Client: My target is a bacterial RelE/ParE family toxin from a type II toxin-antitoxin system: MKLTRPVSWIKAARKDFETFPLDVQSDILSALTMVADGVTPGVAKPLKGLDGGVFELALRHRGDAFRAVYALKIDSDIWVLHAFQKKSKHGIKTPLSEINLIRERLRRLQEALR
My starting design is an 82-residue minibinder: QSSSSSRRKAKIRVLVVSVVSRVVSLFETLEELFSAMEEAAESGGGEETEEEIEDLVNKIENQAIYLEILMVILYKMIKKQQ

Structure prediction before any mutation:
């Protein structure tokens, strides 16, 4: 019986996440646990440029912007696909290079889970 | 300052709740695994049963990884506050 969903990590995403400030890591984990329990965090938004089921957590810390990207529709788990710091000069949109990386990780993960 | 200390204590409390939630979820998955293993032993196994057991073991491994990450961050948050 699945009342809640596990949170799983792409290895590279975990490695990048671990470089974030401690308070950012804490906020991301709290948000991911809400997602695991079926609650959409206030900092979560759908990530445009990808098929549905991919979301971005947006965190700020001392003027720096941090993002964590997760997917809901791959399997029974919540998958953390990517984590990165967003440069302020890039505006509010996720850069195309990050979208392409996420898309590739999605493809490889879905292939591996068959 | 005192408002910063209050915010960190609140974050620690949320992480503790997260840990408890993930421990409960892990026990539920372990129960599923033990049931699948008992069923396999009674029936002599099979491809479907072996695949279910493999899937549950992989799920537990990923749950353990997330719990480890939670515990490390919780420890660091407590240590920094002290």
């Amino acid at each position: 019986m699945k009342l809640t969903r596990p949170v799983s990590w792409i290895k590279a995403a975990r490695k990048d996440f671990e470089t974030f400030p401690l308070d950012v890591q804490s906020d991301i984990l709290s948000a991911l646990t809400m997602v695991a329990d079926g609650v959409t965090p206030g900092v979560a938004k759908p990530l445009k440029g990808l098929d549905g089921g991919v979301f971005e957590l947006a965190l700020r810390h001392r003027g720096d912007a941090f993002r964590a990207v997760y997917a809901l529709k791959i399997d029974s788990d919540i998958w953390v696909l990517h984590a990165f710091q967003k440069k302020s000069k890039h505006g509010i949109k996720t850069p195309l290079s990050e979208i392409n990386l996420i898309r590739e990780r999605l493809r490889r993960l879905q292939e591996a889970l068959r | 300052q005192s408002s910063s200390s209050s915010r960190r204590k609140a974050k620690i409390r949320v992480l503790v709740v997260s840990v408890v939630s993930r421990v409960v979820s892990l026990f539920e998955t372990l129960e599923e695994l033990f049931s699948a293993m008992e069923e396999a032993a009674e029936s002599g196994g099979g491809e479907e049963t072996e695949e279910e057991i493999e899937d549950l073991v992989n799920k537990i491994e990923n749950q353990a990884i997330y719990l480890e990450i939670l515990m490390v961050i919780l420890y660091k948050m407590i240590k920094k506050q002290q």
Where does it sit?

Consultant: Its two helices lie against a helical stretch of the target that includes Leu22, Ser26, Leu29 and Thr33, and against the neighbouring Pro6, Val7, Trp9 and Arg14. All the structures and binding effects we discuss come from computation, not from measurement.

Client: What does K11H+M77H do? Binder Lys11 forms a salt bridge with target Asp27, and Met77 rests on target Leu22 and Ser26.

Consultant: Predicted binding is much weaker than for the starting design, with no reliable pose. Mostly neutral histidine probably replaces neither a positive charge nor a flexible hydrophobic chain well.

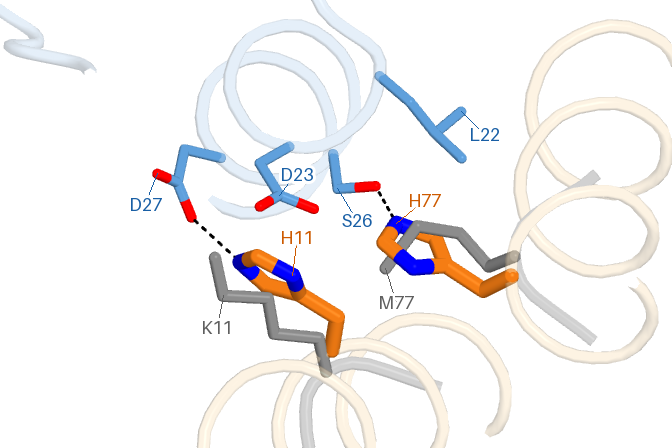
K11H+M77H near target Leu22, Asp23, Ser26 and Asp27, with old side chains gray, new ones orange and target residues blue. Each close-up shows one of several predicted models, with close polar atoms joined by dashes; the text follows the consensus of the predictions, so the two can differ.

Client: And K59M+I69F+L70N? Lys59 touches target Pro6, Ile69 lies against target Trp9, Arg14 and Leu29, and Leu70 also meets that leucine.

Consultant: This variant ranks far lower, and its placement is uncertain. Phenylalanine may crowd the patch, while asparagine would put a polar amide against a hydrophobic surface.

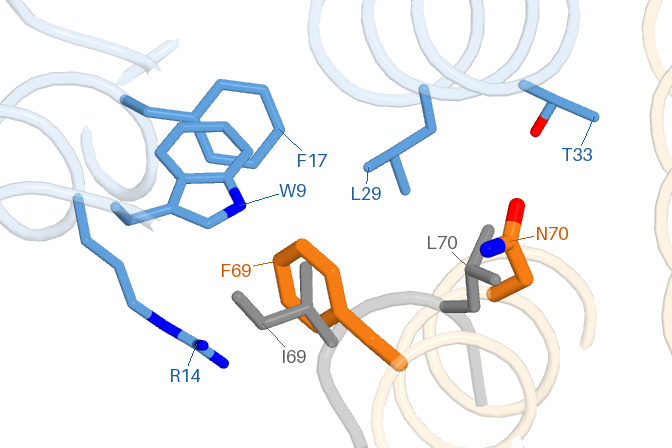
I69F+L70N beside target Trp9, Arg14, Phe17 and Leu29.

Client: What about L15E+L70I+I73V? Leu15 grazes target Ser26, Leu29 and Ser30, Leu70 contacts target Leu29, and Ile73 spans target Leu22, Gln25, Ser26 and Leu29.

Consultant: It is a much poorer predicted binder. Glu15 hydrogen-bonds to target Ser30 and Ile70 keeps its contact, but Val73 no longer reaches target Leu22 or Gln25. Partly burying an acid may cost more than its hydrogen bond returns.

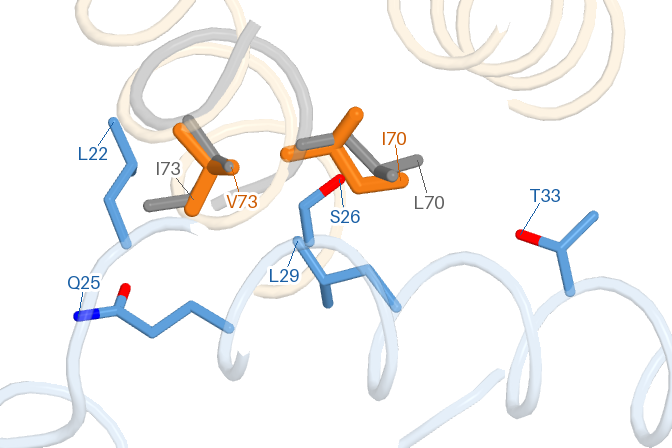
L70I+I73V with target Leu22, Gln25, Ser26 and Leu29.

Client: L15T+S21R changes that lightly touching Leu15 along with Ser21, which hydrogen-bonds to target Asp37. How does it fare?

Consultant: By the score it is far inferior, and no dependable complex emerges. Arginine could pair with an aspartate in principle, but it may be too long here, or polar threonine may suit position 15 poorly.

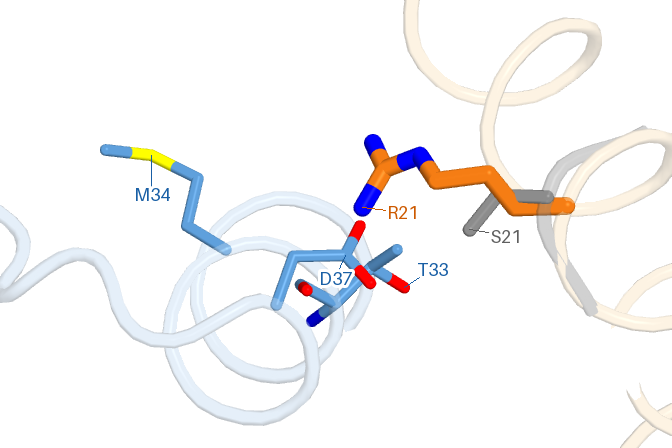
S21R, overlaid on the earlier design's pose, near target Thr33, Met34 and Asp37.

Client: How about E32R+L70K+K80A? Glu32 has no steady partner, Leu70 sits on target Leu29, and Lys80 brushes target Leu22 and Asp23.

Consultant: The variant ranks much lower and cannot be placed with confidence. I suspect Lys70, which brings a charge to a hydrophobic contact.

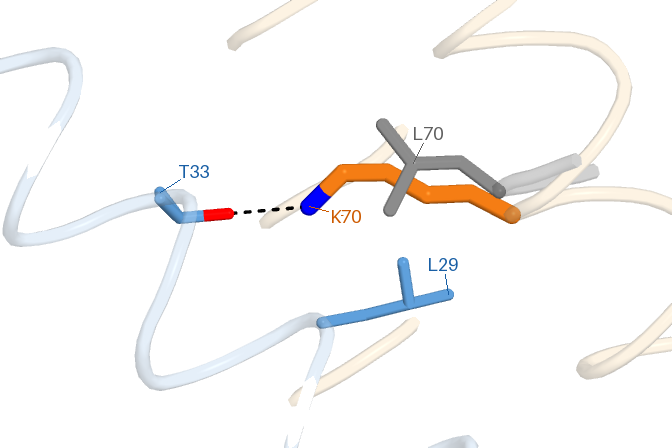
L70K beside target Leu29 and Thr33.

Client: Take Y66W+I69L+I73E. Tyr66 nestles against target Val7, Trp9 and Leu29, hydrogen-bonding to target Thr33 and the Leu29 backbone. Both isoleucines touch that leucine too.

Consultant: Predicted binding is far weaker, without a trustworthy pose. Tryptophan may be too bulky and glutamate too polar, though their effects cannot be separated from the reshaping at 69.

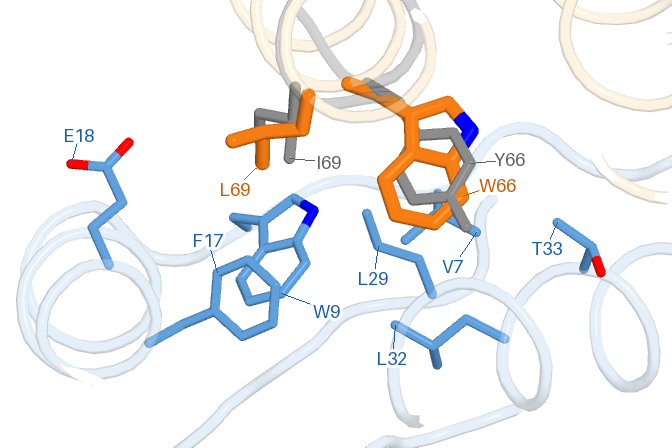
Y66W+I69L among target Val7, Trp9, Phe17 and Leu29.

Client: What of Q63R+I73V? Gln63 rests on target Pro6, and Ile73 covers the target helix from Leu22 to Leu29.

Consultant: It ranks about level, so the starting design stays. Arg63 keeps the proline contact and adds a salt bridge to target Asp77, while Val73 loses target Leu22. A gain and a loss may be cancelling.

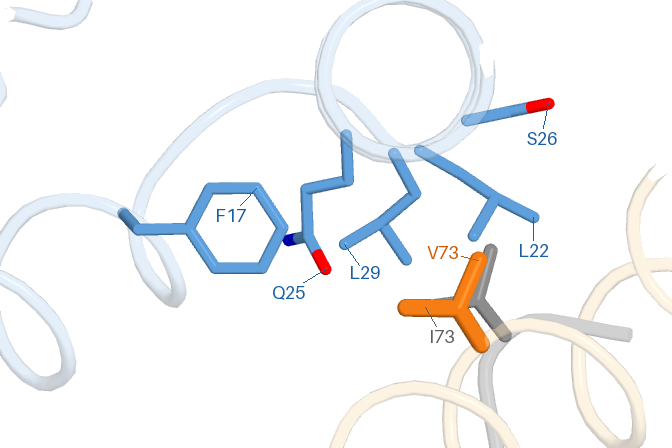
I73V near target Leu22, Gln25, Ser26 and Leu29.

Client: And Y66R+I73T, replacing the ring against target Val7 and Trp9 and the isoleucine on the target helix?

Consultant: That gives a far poorer predicted binder, with no reliable contacts to read. Arginine's charge is probably hard to accommodate among these nonpolar residues, and threonine offers less hydrophobic surface than isoleucine.

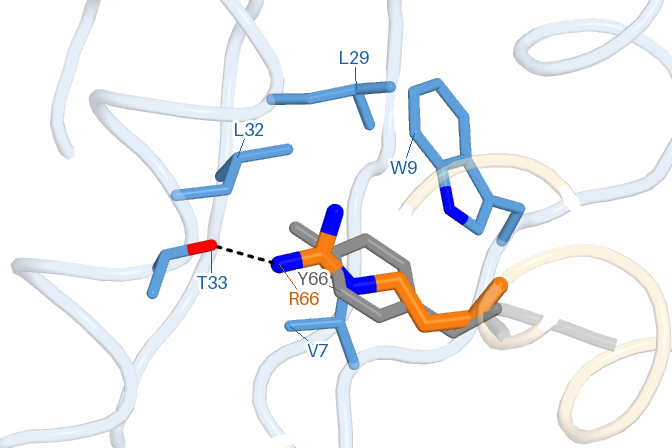
Y66R with target Val7, Trp9, Leu29 and Thr33.

Client: In L15V+R22M, Leu15 only skims the target, but Arg22 hydrogen-bonds to target Thr4 and the Arg5 backbone and pairs with target Asp37. What happens?

Consultant: It ranks far lower, and the pose is unresolved. Methionine cannot make those polar links, and valine favors helices less than leucine does. Either might matter.

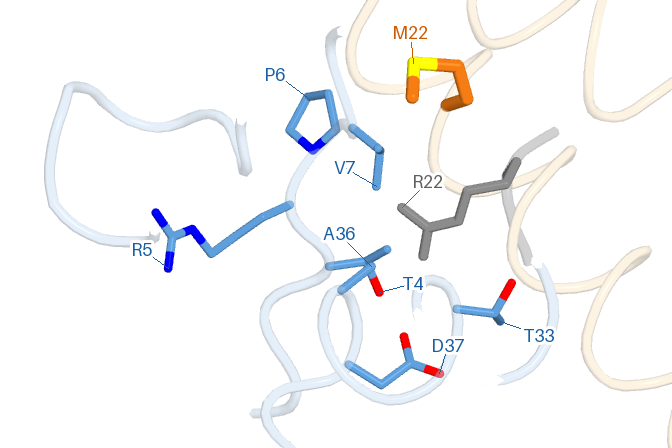
R22M beside target Thr4, Arg5 and Asp37.

Client: How does R8E+S25E+Y66L compare? Arg8 pairs with target Asp23, Ser25 grazes target Thr4, and Tyr66 lies against target Val7, Trp9 and Leu29.

Consultant: It is greatly inferior by the score and lacks a convincing pose. Glu8 probably repels target Asp23, and Leu66 gives up both the ring and its hydrogen bonding.

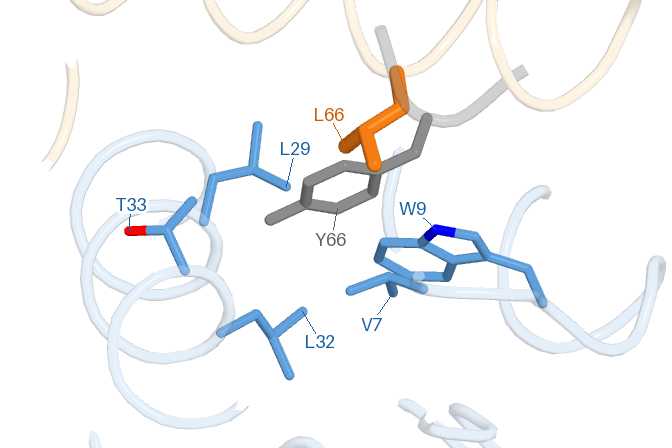
Y66L near target Val7, Trp9, Leu29 and Thr33.

Client: Consider N62L+Y66F+K76F. Asn62 hydrogen-bonds to target Ser8, Tyr66 to target Thr33 and the Leu29 backbone, and Lys76 leans on target Leu22.

Consultant: Predicted binding is much weaker, and the arrangement is uncertain. Losing the hydrogen-bonding groups at 62 and 66 is a plausible cause, but no mutation is isolated.

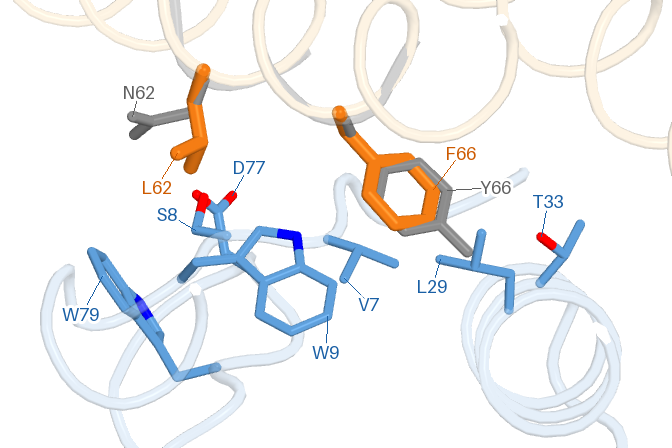
N62L+Y66F, overlaid on the earlier design's pose, with target Val7, Ser8, Trp9 and Thr33.

Client: What about Y66H+K76R, at that same tyrosine and the lysine on target Leu22?

Consultant: This variant ranks higher and becomes the best design so far. His66 stays against target Val7 and Trp9 and hydrogen-bonds to that tryptophan, giving up the tyrosine's links to target Leu29 and Thr33. Arg76 still touches target Leu22, and binder Ser18 gains a hydrogen bond to target Thr33. A compact polar ring may suit the target strand, although Arg76 could share the credit.

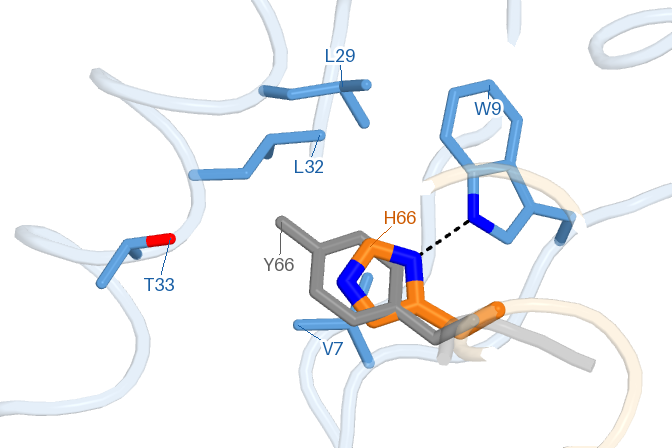
Y66H among target Val7, Trp9, Leu29 and Thr33.

Client: With those carried forward, what does R22W+Q63L+I73T do? Arg22 hydrogen-bonds to target Thr4 and Arg5, Gln63 touches target Pro6, and Ile73 covers target Leu22, Gln25, Ser26 and Leu29.

Consultant: It is a poorer predicted binder than the best design so far. Trp22 spreads over target Thr4 through Val7 and Ala36, and Leu63 keeps target Pro6, but Thr73 loses target Leu22. The added packing apparently fails to repay the lost hydrogen bonds and the smaller side chain at 73.

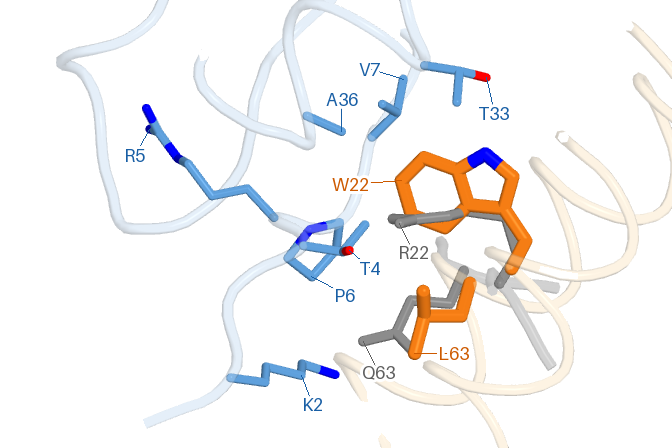
R22W+Q63L near target Thr4, Arg5, Pro6, Val7 and Ala36.

Client: And R22P+E32L? Arg22 has those same hydrogen bonds, and Glu32 now forms a salt bridge with target Lys2.

Consultant: Predicted binding is essentially unchanged, and neither mutation is kept. Neither new residue holds a steady contact, while binder Leu15 and Ser21 settle against target Ser26 and Thr4, respectively. The lost polar links seem dispensable here, though the contacts don't explain why a helix tolerates proline.

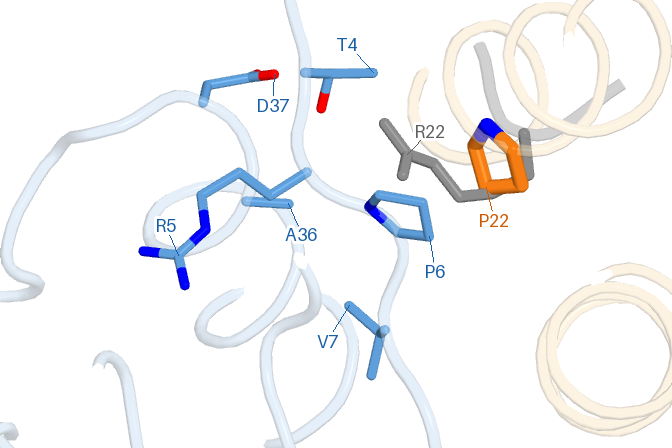
R22P beside target Thr4, Arg5, Pro6 and Asp37.

Client: How about K11M+D55Y? Binder Lys11 pairs with target Asp27, while Asp55 has no lasting contact.

Consultant: The variant is far inferior by the score, with no dependable pose. Both variants that replace binder Lys11 fall sharply, suggesting that its salt bridge matters, although neither changes it alone.

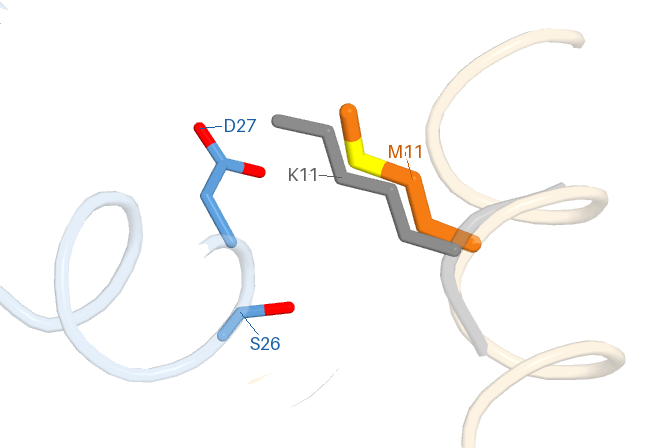
K11M, overlaid on the earlier design's pose, near target Ser26 and Asp27.

Client: What of D55K+Q63R+M77L? Asp55 has no steady partner, Gln63 rests on target Pro6, and Met77 on target Leu22 and Ser26.

Consultant: Predicted binding is stronger, making this the best design so far. Arg63 retains target Pro6 and adds a hydrogen bond to target Ser76 and a salt bridge to target Asp77. Leu77 keeps methionine's partners, and Lys55 finds no steady one. Arginine's reach and charge plausibly help, but Q63R+I73V only ties with the start, so the accompanying mutations may matter.

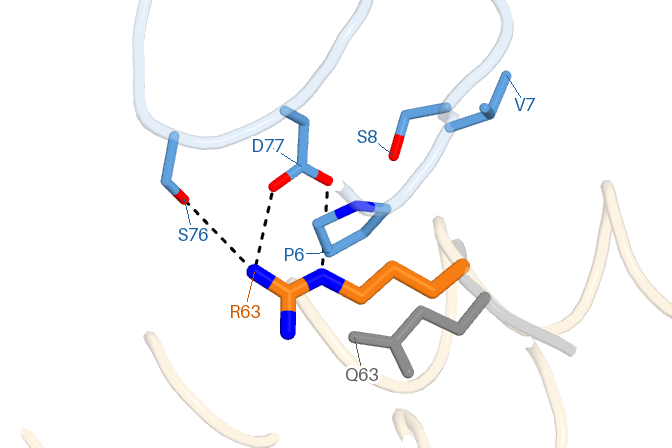
Q63R with target Pro6, Ser76 and Asp77.

Client: Building on that, how does V14I+S25H fare? Val14 touches target Thr33, and Ser25 just brushes target Pro6.

Consultant: It ranks about the same and is not carried forward. Ile14 keeps its contact, while His25 lies along target Thr4, Arg5 and Pro6 and hydrogen-bonds to that threonine's backbone. Contacts on this loop may merely replace equally good ones with water.

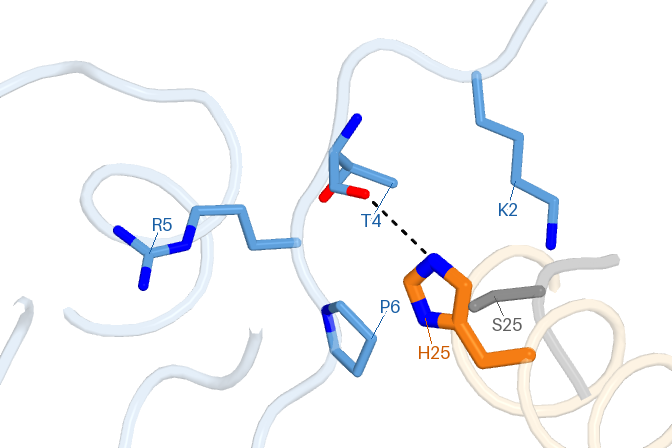
S25H beside target Lys2, Thr4, Arg5 and Pro6.

Client: And R22Q+N62G+I65D? Arg22 hydrogen-bonds to target Thr4 and Arg5, Asn62 skims target Val7, Ser8 and Trp79, and Ile65 presses on target Trp9 and Arg14.

Consultant: The result is a much poorer predicted binder. Gln22 hydrogen-bonds to the target's Val7 backbone, Gly62 makes only glancing contact, and Asp65 forms salt bridges with target Lys11 and Arg14 but leaves target Trp9. Those bridges probably cannot offset lost hydrophobic packing and a helix loosened by glycine.

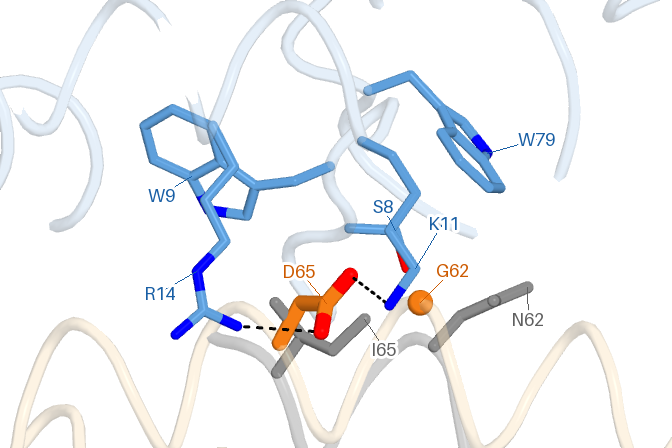
N62G+I65D near target Ser8, Trp9, Lys11 and Arg14.

Client: What does R63L+H66F+R76M do? Arg63 engages target Pro6, Ser76 and Asp77, His66 meets target Val7 and Trp9, and Arg76 touches target Leu22.

Consultant: It ranks far lower. Leu63 has no stable contact, Phe66 lies against target Val7, Leu29 and Leu32 but loses target Trp9, and Met76 keeps target Leu22. The likely cost is the missing polar bonds at 63 and 66.

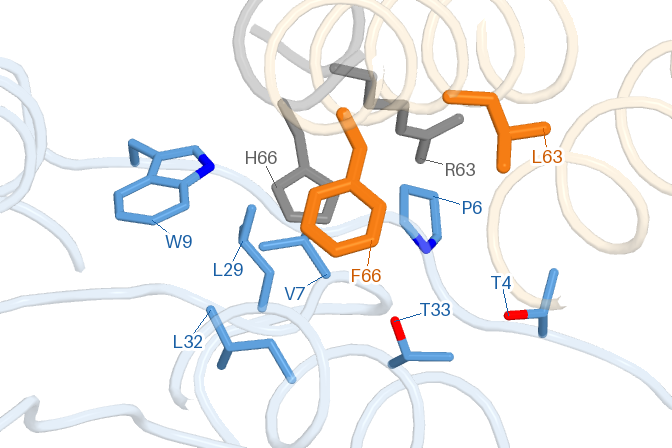
R63L+H66F with target Pro6, Val7, Trp9, Leu29 and Leu32.

Client: Which design comes out best overall?

Consultant: The one carrying D55K+Q63R+Y66H+K76R+M77L, a better predicted binder than the start, with a confidently modelled interface: QSSSSSRRKAKIRVLVVSVVSRVVSLFETLEELFSAMEEAAESGGGEETEEEIEKLVNKIENRAIHLEILMVILYRLIKKQQ

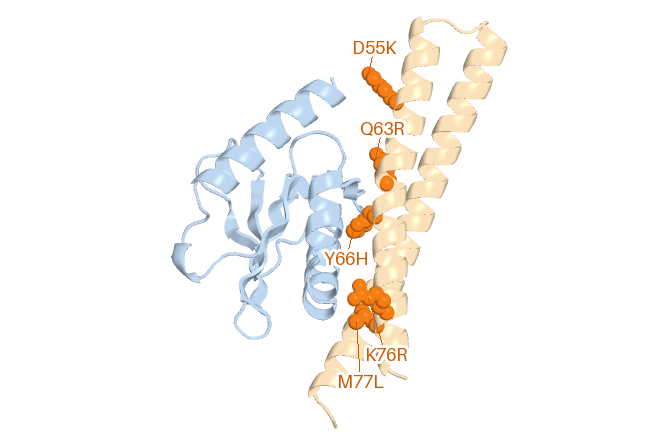
The final complex, with the target pale blue, the binder pale orange and side chains that differ from the start as orange spheres.

Client: So what does this target want from a binder?

Consultant: The predictions favor an aliphatic face on the binder's second helix: Ile65 and Ile69 against target Trp9 and Arg14, Leu70 and Ile73 on target Leu29, and Leu77 on target Leu22 and Ser26. At binder position 66 they favor a ring that can hydrogen-bond, with histidine in the top design alongside Arg76 on target Leu22.

Around that core they favor complementary charges: binder Lys11 with target Asp27, binder Arg63 with target Asp77, and binder Glu68 with target Arg14. Extra contacts near target Thr4 bring no clear predicted gain.

They disfavor polar or charged residues at binder positions 15, 65, 70 and 73, removing the charge at 11, and tryptophan, arginine, leucine or phenylalanine at 66. Since every variant combines mutations, each of these single-position preferences remains an inference.